A binder for this site on L-rhamnose mutarotase faced a mixed chemical problem. Hydrophobic side chains lay among charged ones and loop backbone, so covering the greasy surface also meant finding partners for polar groups that would lose their water. All structures and outcomes here came from computation, and no affinity was measured.

Target sequence: MTWEGKGMEGLPDEILRLDMKRYCLALDLKDDPQLIAEYEFWHRNVWPEIRKSLVDAGITEMQIYRLGNRLVMIMETDSSFSFERKEAMDKANPKVQEWEALMWKFQKPLPGTPVGEKWVLMDKIFEL

Starting binder: SLEEREKVRKAYVKAKAELREAILSATDPEERKELEQMLIELIKAYNAYQAEPDKNFKPRFRF

This is the structural model for those sequences.
């Protein structure tokens, strides 16, 4: 039985590209050079279980850029992805909870971020 | 509302899946091309629907 949310396999590339979504999110790191370096270390070899969790949630591409202590994430998703679905999957995955506990050592939520929340979705204000 | 958005998303996923199956099953090249164009239009319409501002949309994301 084909799962309804798995995407548009077998269709032309133009249709596949239209079905993709792109999101941009922001977060800070604690402004400590050693903590920043450790954060980058963990991201050079993200745990296999965490990589799998991202892929299973429908995330097809993800990059994180740093400027000083500021991070920007760009991610692309297929149609199976939603923020709500990802959150539910994360809550059911002990390895993701372990990763997130580790990440709190490094991450500094942006001003105005609700308590306990991390990455903040950015507004797209222009598109060519 | 959130409930309305979820209802629309579910309808979209179903319609998209049905069109994909019709496209893959079509043997007439012109029929397949017409179905593909219908799917393109459905996807563009849903993408436009999702792009509408929602001042209460505050997703949670962890990584």

The binder had two helices and a C-terminal loop. The helices lay against target Met8, Leu11, Ile15 and Leu18, while the loop reached a hydrophobic region around target Met62 and Met73. Each design was made from, and compared with, the best so far, called the reference.

## Design 1: L39I

Binder Leu39, in helix 2, rested against target Met8 and Ile15. The L39I edit was predicted to leave affinity about the same, and the reference stayed. Isoleucine touched the same residues, suggesting that this patch accepted either branching pattern in a side chain of this size.

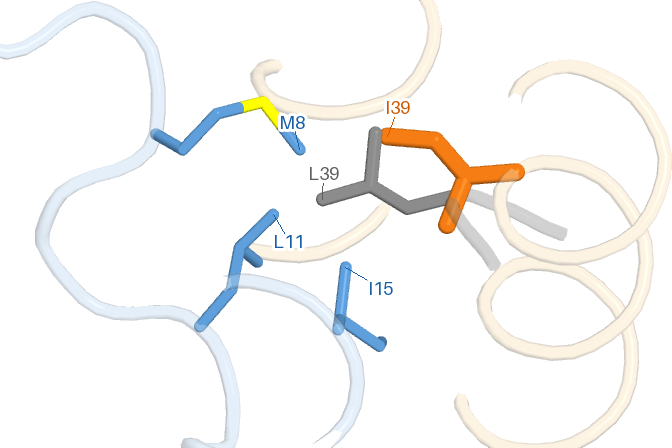
L39I near target Met8, Leu11 and Ile15, with the old side chain gray, the new one orange and target residues blue. These views use one predicted model apiece and draw its polar contacts as dashes; the text follows the consensus of the predictions, so the two can differ.

## Design 2: A17S+E36Q+I40S

Binder Ala17 in helix 1 had no steady partner; in helix 2, Glu36 touched target Pro12 and Ile15, and Ile40 touched target Ile15 and Leu18. With these edits, the complex was expected to be less stable, and they were dropped. No reliable pose emerged. Serine at position 40 may have left hydrophobic surface uncovered, though its effect was not isolated.

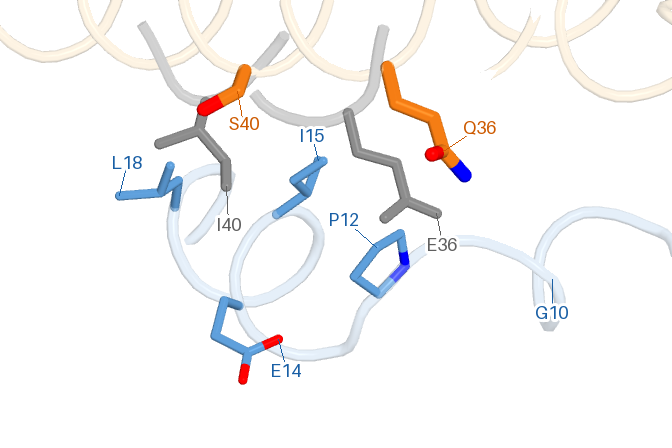
E36Q and I40S near target Pro12, Ile15 and Leu18.

## Design 3: K16L+R20L+I43D

In binder helix 1, Lys16 formed a salt bridge with target Asp19, and Arg20 hydrogen-bonded to the backbone of target Glu9. Binder Ile43, in helix 2, touched target Leu18. The variant's predicted affinity came out behind the reference. Its placement was uncertain, but leucines could not supply those polar bonds, and aspartate probably suited a hydrophobic neighbour poorly.

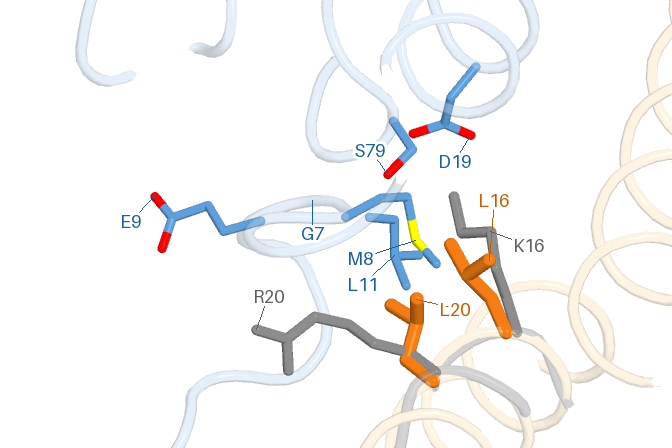
R20L and K16L, laid onto the reference pose, near target Met8, Glu9 and Asp19.

## Design 4: Y12H+L24F+I43V

In binder helix 1, Tyr12 grazed target Asp19 and Leu24 lay against target Gly10; binder Ile43 met target Leu18. All told, the variant was predicted to bind more weakly. Without a dependable pose, the contacts could not explain the loss.

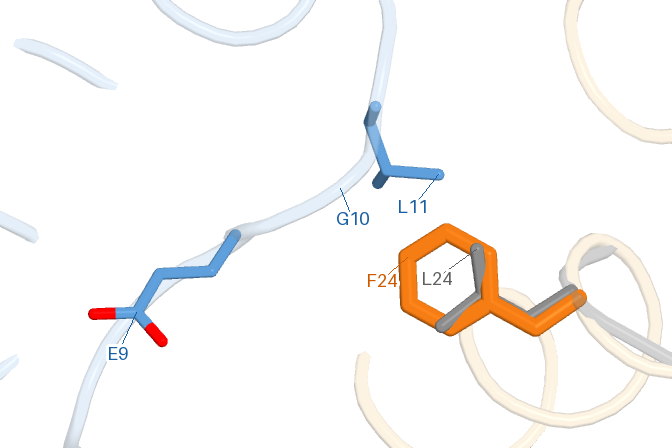
L24F, laid onto the reference pose, near target Glu9, Gly10 and Leu11.

## Design 5: A17S+I43V+N47Y

Binder Ala17 lacked a steady contact, Ile43 touched target Leu18, and Asn47 in helix 2 hydrogen-bonded to that leucine's backbone. The edits compromised predicted affinity, so the starting binder remained the reference. The pose was unresolved. Tyrosine may have been too long to reproduce the amide's bond, and valine too short to pack well.

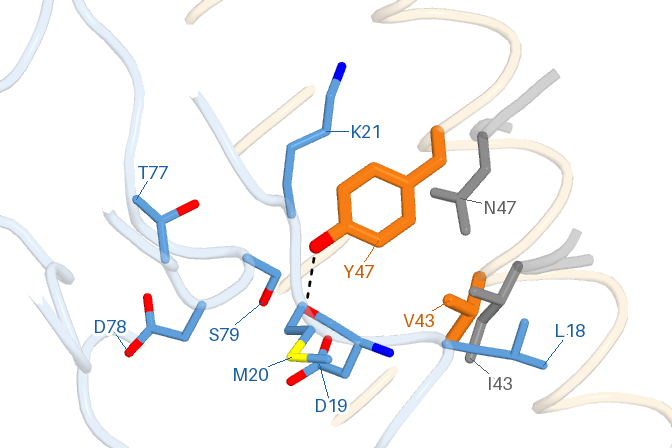
N47Y and I43V near target Leu18, Asp19 and Lys21.

## Design 6: Q50N

Binder Gln50, in helix 2, hydrogen-bonded to target Lys21. Once the binder acquired Q50N, the modelled complex was more stable, and this became the reference.

Asn50 bonded instead to the backbone of target Ser79 and Phe81. Being one methylene shorter, it probably fitted this loop with less flexibility to give up. Binder Glu6 also gained a salt bridge to target Arg85, and binder Tyr12 a hydrogen bond to target Ser79, although binder Phe61 left target Phe81.

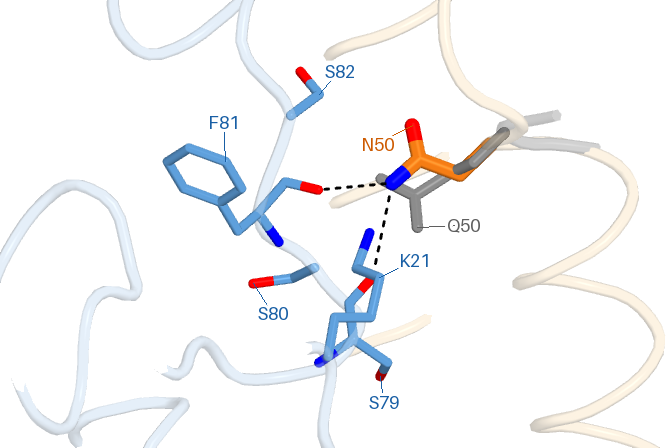
Q50N, with the old binder laid onto the new pose, near target Lys21, Ser79 and Phe81.

## Design 7: E36D+K58T+F61N

Binder Glu36 touched target Pro12 and Ile15. In the binder's loop, Lys58 brushed target Glu117, and Phe61 nestled among target Met62, Met73, Trp119 and others. Set against the reference, computed affinity came out far behind. No trustworthy pose was found. Lost aromatic packing was one possible cause, but either companion edit could have mattered.

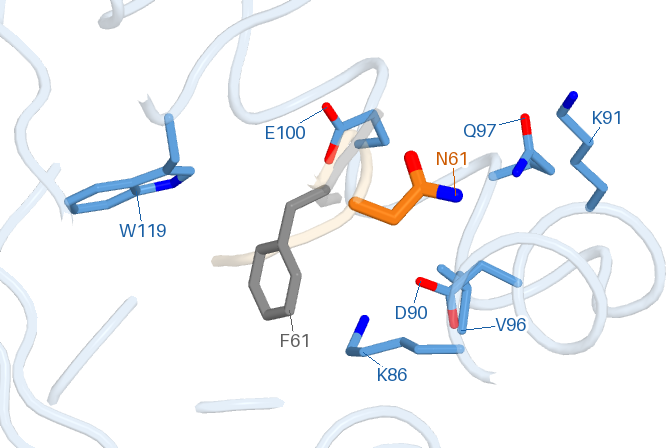
F61N near target Lys86, Glu100 and Trp119.

## Design 8: K16W+N47F+R60V

Binder Lys16 paired with target Asp19, while binder Asn47 and loop residue Arg60 bonded to the backbone of target Leu18 and Gly116, respectively. Overall, the variant was predicted to bind far more weakly. It could not be placed reliably. Trading polar partners for hydrophobic side chains plausibly left target groups unsatisfied.

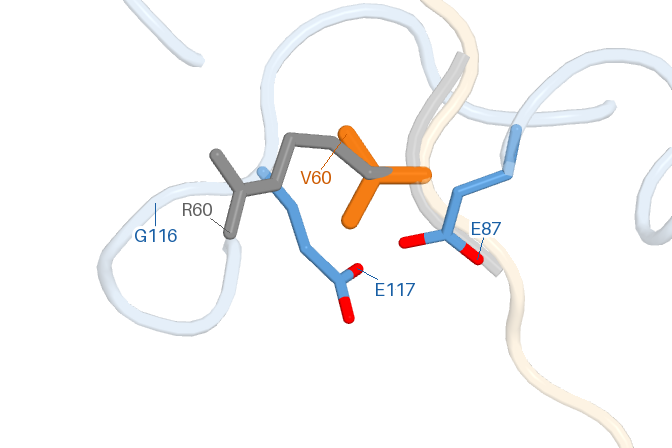
R60V near target Glu87, Gly116 and Glu117.

## Design 9: L24F

Binder Leu24 now lay against target Gly10 and Leu11. On its own, L24F lowered predicted affinity and was not kept. Phenylalanine retained only target Leu11, and binder Arg20 lost its contacts with target Met8 and Glu9. The rigid ring may have disturbed the neighbouring helical turn, a cost that a new salt bridge from binder Arg60 to target Glu87 apparently did not repay.

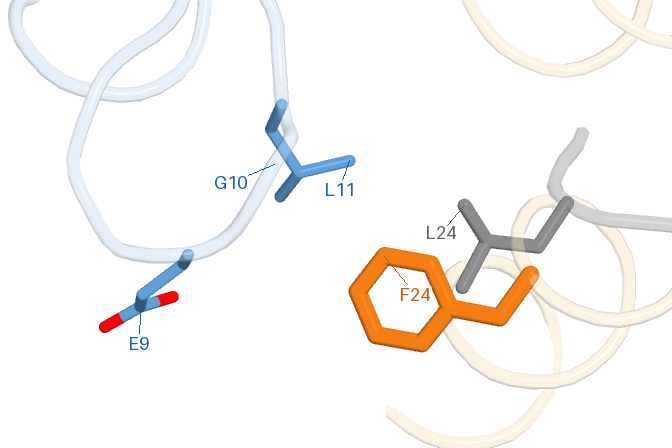
L24F near target Glu9, Gly10 and Leu11.

## Design 10: L2Y+R60K+F61N

Binder Leu2, in helix 1, touched target Glu84; binder Arg60 lay along target Gly116 and Glu117, and binder Phe61 occupied the region around target Met62 and Met73. With these edits, the complex was expected to be more stable, and all three were carried forward.

Tyr2 spread across target Glu84, Arg85 and Ala88, while Lys60 made only glancing contact and Asn61 kept just target Trp119. The tyrosine's broader coverage may have helped, though it was not tested alone. F61N had now appeared in both a loss and a gain, so that ring seemed dispensable in at least this setting.

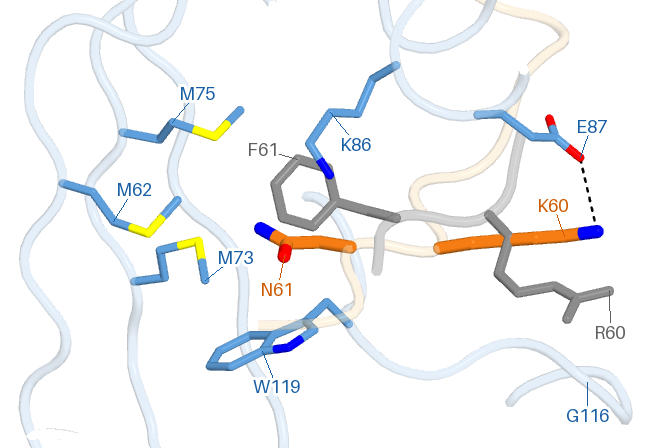
F61N and R60K near target Met62, Met73, Glu87 and Trp119.

## Design 11: L24H+E36H+K60E

Binder Leu24 touched target Gly10 and Leu11, Glu36 met target Pro12 and Ile15, and Lys60 skimmed target Glu87 and Gly116. The variant's predicted affinity fell far behind the reference. Its pose was uncertain, leaving repulsion from target Glu87 and poorly fitting histidine rings as conjectures.

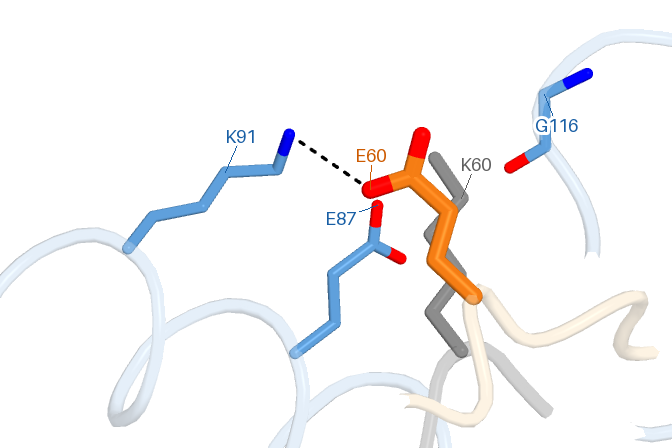
K60E near target Glu87, Lys91 and Gly116.

## Design 12: I43L+P53A+F57Y

Binder Ile43 touched target Leu18 and Asp19, Pro53 in helix 2 had no steady partner, and loop residue Phe57 rested on target Phe83 and Glu84. All told, the variant was predicted to bind more strongly and became the reference.

Leu43 additionally reached target Ile15. Tyr57 preserved the ring's packing and added a hydrogen bond to target Glu87, as suited a hydroxyl beside a carboxylate. Ala53 still had no steady partner but may have favoured the helix. Any of the three could have contributed.

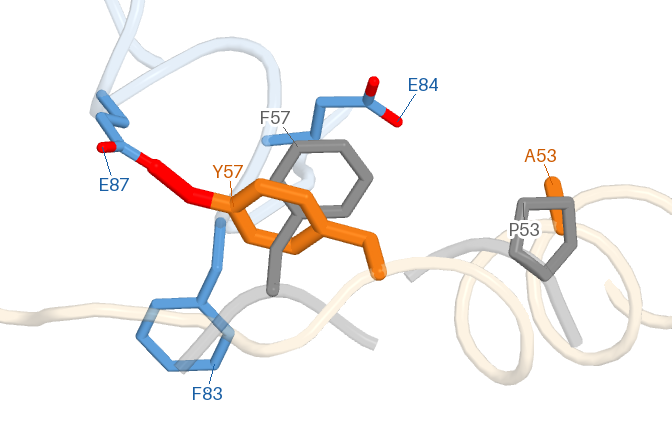
F57Y and P53A with target Phe83, Glu84 and Glu87.

## Design 13: Y46I

Binder Tyr46, in helix 2, lightly touched target Ser79 and Ser80. The Y46I edit severely compromised predicted affinity. Isoleucine packed against target Ser79, but binder Tyr12 lost its hydrogen bond to that serine and its packing against target Ser80. Tyr46 may therefore have supported the other helix's contacts: a residue with little direct contact could still matter greatly.

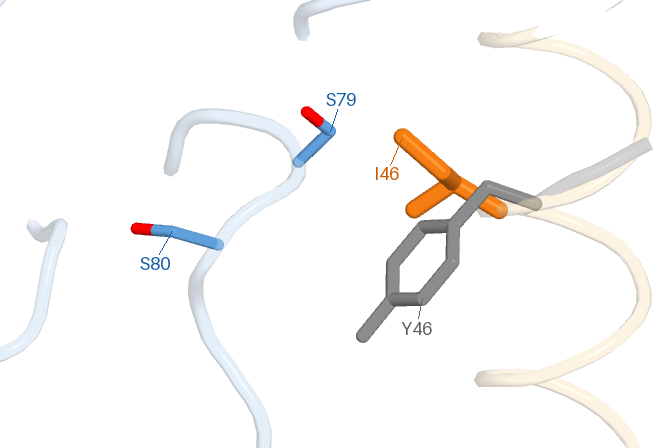
Y46I near target Ser79 and Ser80.

## Design 14: Y2H+R5Y+I40V

Binder Tyr2 covered target Glu84, Arg85 and Ala88, Arg5 in helix 1 formed a salt bridge with target Glu84, and Ile40 touched target Glu14, Ile15 and Leu18. Given these edits, the modelled complex was much less stable.

His2 hydrogen-bonded to target Glu84 without the broad packing, Tyr5 touched target Ser82 in place of the salt bridge, and Val40 no longer reached target Glu14. Binder Glu6 also lost target Arg85. These losses probably added up.

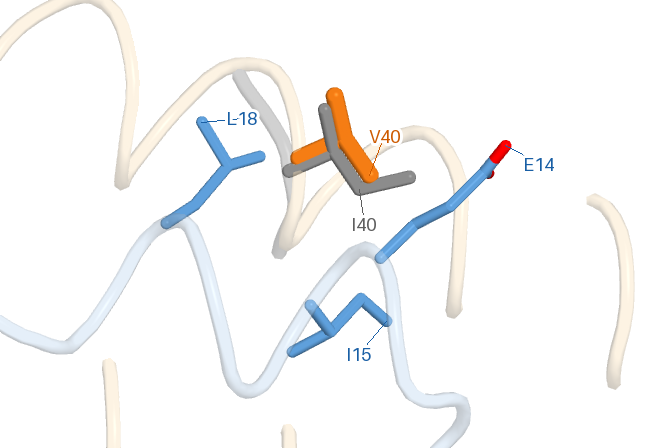
I40V near target Glu14, Ile15 and Leu18.

## Design 15: Y12Q+L43A+F63E

Binder Tyr12 bonded to target Ser79, Leu43 covered target Ile15, Leu18 and Asp19, and the terminal Phe63 sat against target Leu54, Met62 and Met73. Computed affinity came out far behind the reference.

The pose shifted. Gln12 had no steady partner, Ala43 kept only target Leu18, and Glu63 lay beside the like-charged target Glu87. Lost hydrophobic burial and added repulsion likely acted together.

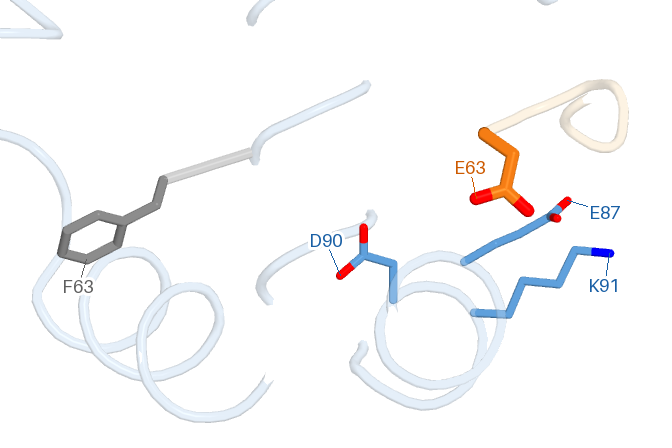
F63E, with the old binder laid onto the new pose, near target Glu87, Asp90 and Lys91.

## Design 16: L39F+I40H+N47L

Along binder helix 2, Leu39 touched target Ile15, Ile40 spanned target Glu14, Ile15 and Leu18, and Asn47 bonded to the backbone of target Leu18. Taken together, the edits were predicted to weaken binding greatly.

Phe39 added target Met8 and Leu11, and His40 bonded to target Glu14 but left target Ile15. Leu47 could not make the backbone bond. The new contacts apparently did not compensate for those surrendered.

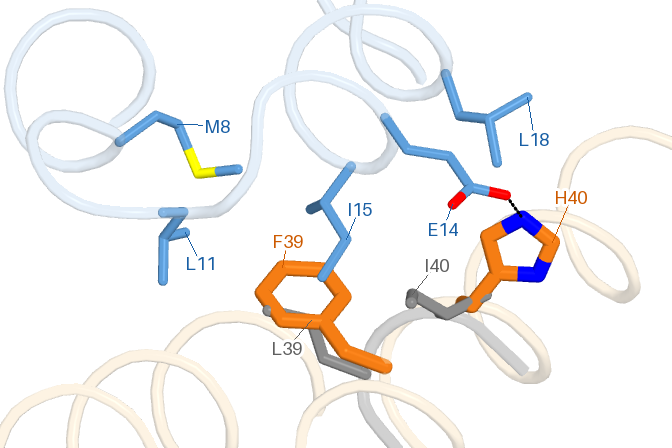
I40H and L39F near target Met8, Leu11, Glu14 and Ile15.

## Design 17: E6Y+R9I+Y57H

In binder helix 1, Glu6 paired with target Arg85, which binder Arg9 also touched despite their like charges. Binder Tyr57 engaged target Phe83, Glu84 and Glu87. These edits sharply reduced predicted affinity.

In a shifted pose, Tyr6 had no steady partner and Ile9 met target Trp3, while His57 still bonded to target Glu87. Binder Tyr12 and Asn50 lost their bonds to target Ser79 and Phe81. Losing these and the salt bridge probably outweighed any relief from repulsion.

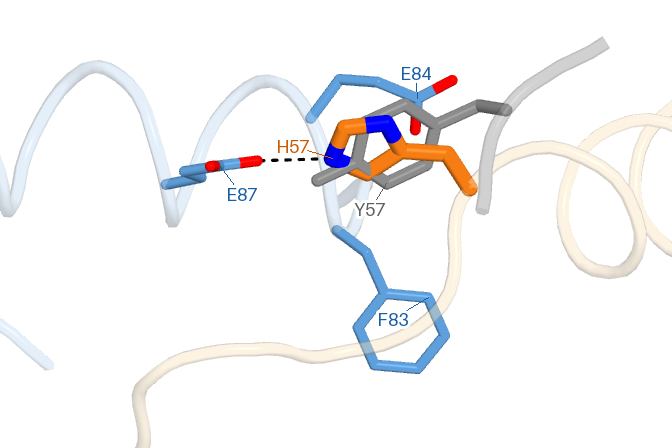
Y57H near target Phe83, Glu84 and Glu87.

## Design 18: E6N+R62K+F63P

Binder Glu6 paired with target Arg85, loop residue Arg62 grazed target Trp119, and Phe63 contacted target Leu54, Met62 and Met73. With these edits, the complex was expected to be far less stable. No reliable pose emerged; removal of the charge at position 6 and the ring at position 63 were both plausible causes.

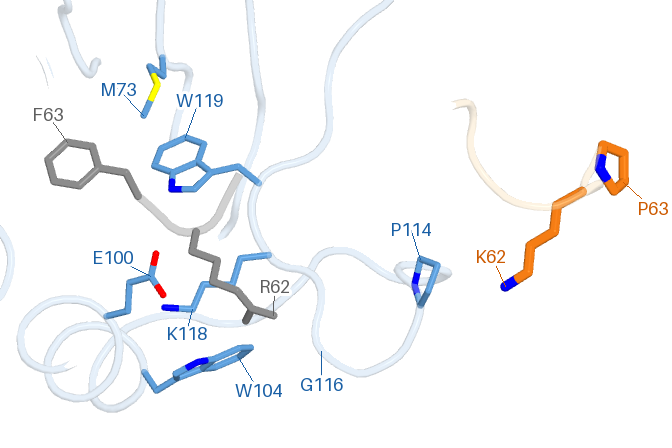
F63P and R62K, laid onto the reference pose, near target Met73, Lys118 and Trp119.

## Design 19: A17K

Binder Ala17 only brushed target Glu4. The variant's predicted affinity came out about even, and the reference stayed. Lysine merely grazed target Met1, suggesting a peripheral position where the added charge found no partner.

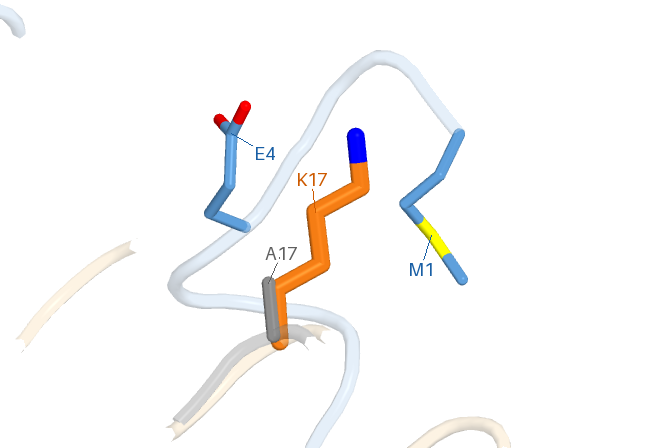
A17K near target Met1 and Glu4.

## What the predictions favoured

The best binder was design 12, which carried L2Y+I43L+Q50N+P53A+F57Y+R60K+F61N. Its interface was modelled with confidence, and it was predicted to bind far better than the start.

Final binder: SYEEREKVRKAYVKAKAELREAILSATDPEERKELEQMLIELLKAYNAYNAEADKNYKPKNRF

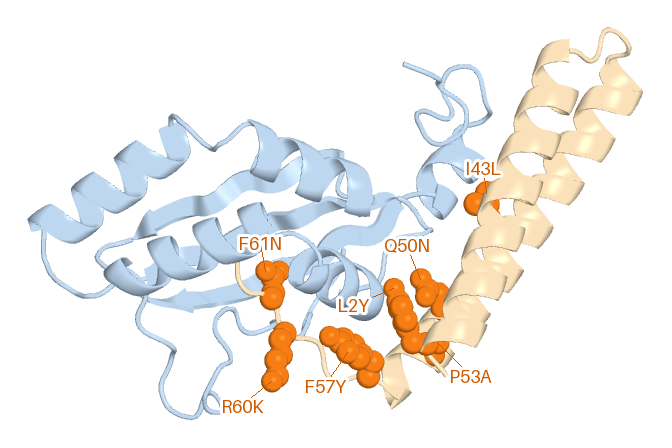
The whole final complex, with the target pale blue, the binder pale orange and side chains differing from the start as orange spheres.

The predictions favoured leucine or isoleucine at binder positions 39, 40 and 43, over target Ile15 and Leu18, and a terminal phenylalanine against target Leu54, Met62 and Met73. Around these patches they favoured matched polar groups: asparagines at binder positions 47 and 50 for the target backbone, and binder Arg5, Glu6 and Lys16 opposite target Glu84, Arg85 and Asp19. Tyrosines at binder positions 2, 12 and 57 offered packing, with hydrogen bonds from the latter two.

Single edits gave the firmest lessons: asparagine over glutamine at binder position 50, tyrosine over isoleucine at 46, and leucine over phenylalanine at 24. Combined edits argued more tentatively against shrinking the hydrophobic contacts on helix 2 or making them polar, replacing salt bridges and backbone bonds with hydrophobic bulk, and placing acidic side chains near target Glu87.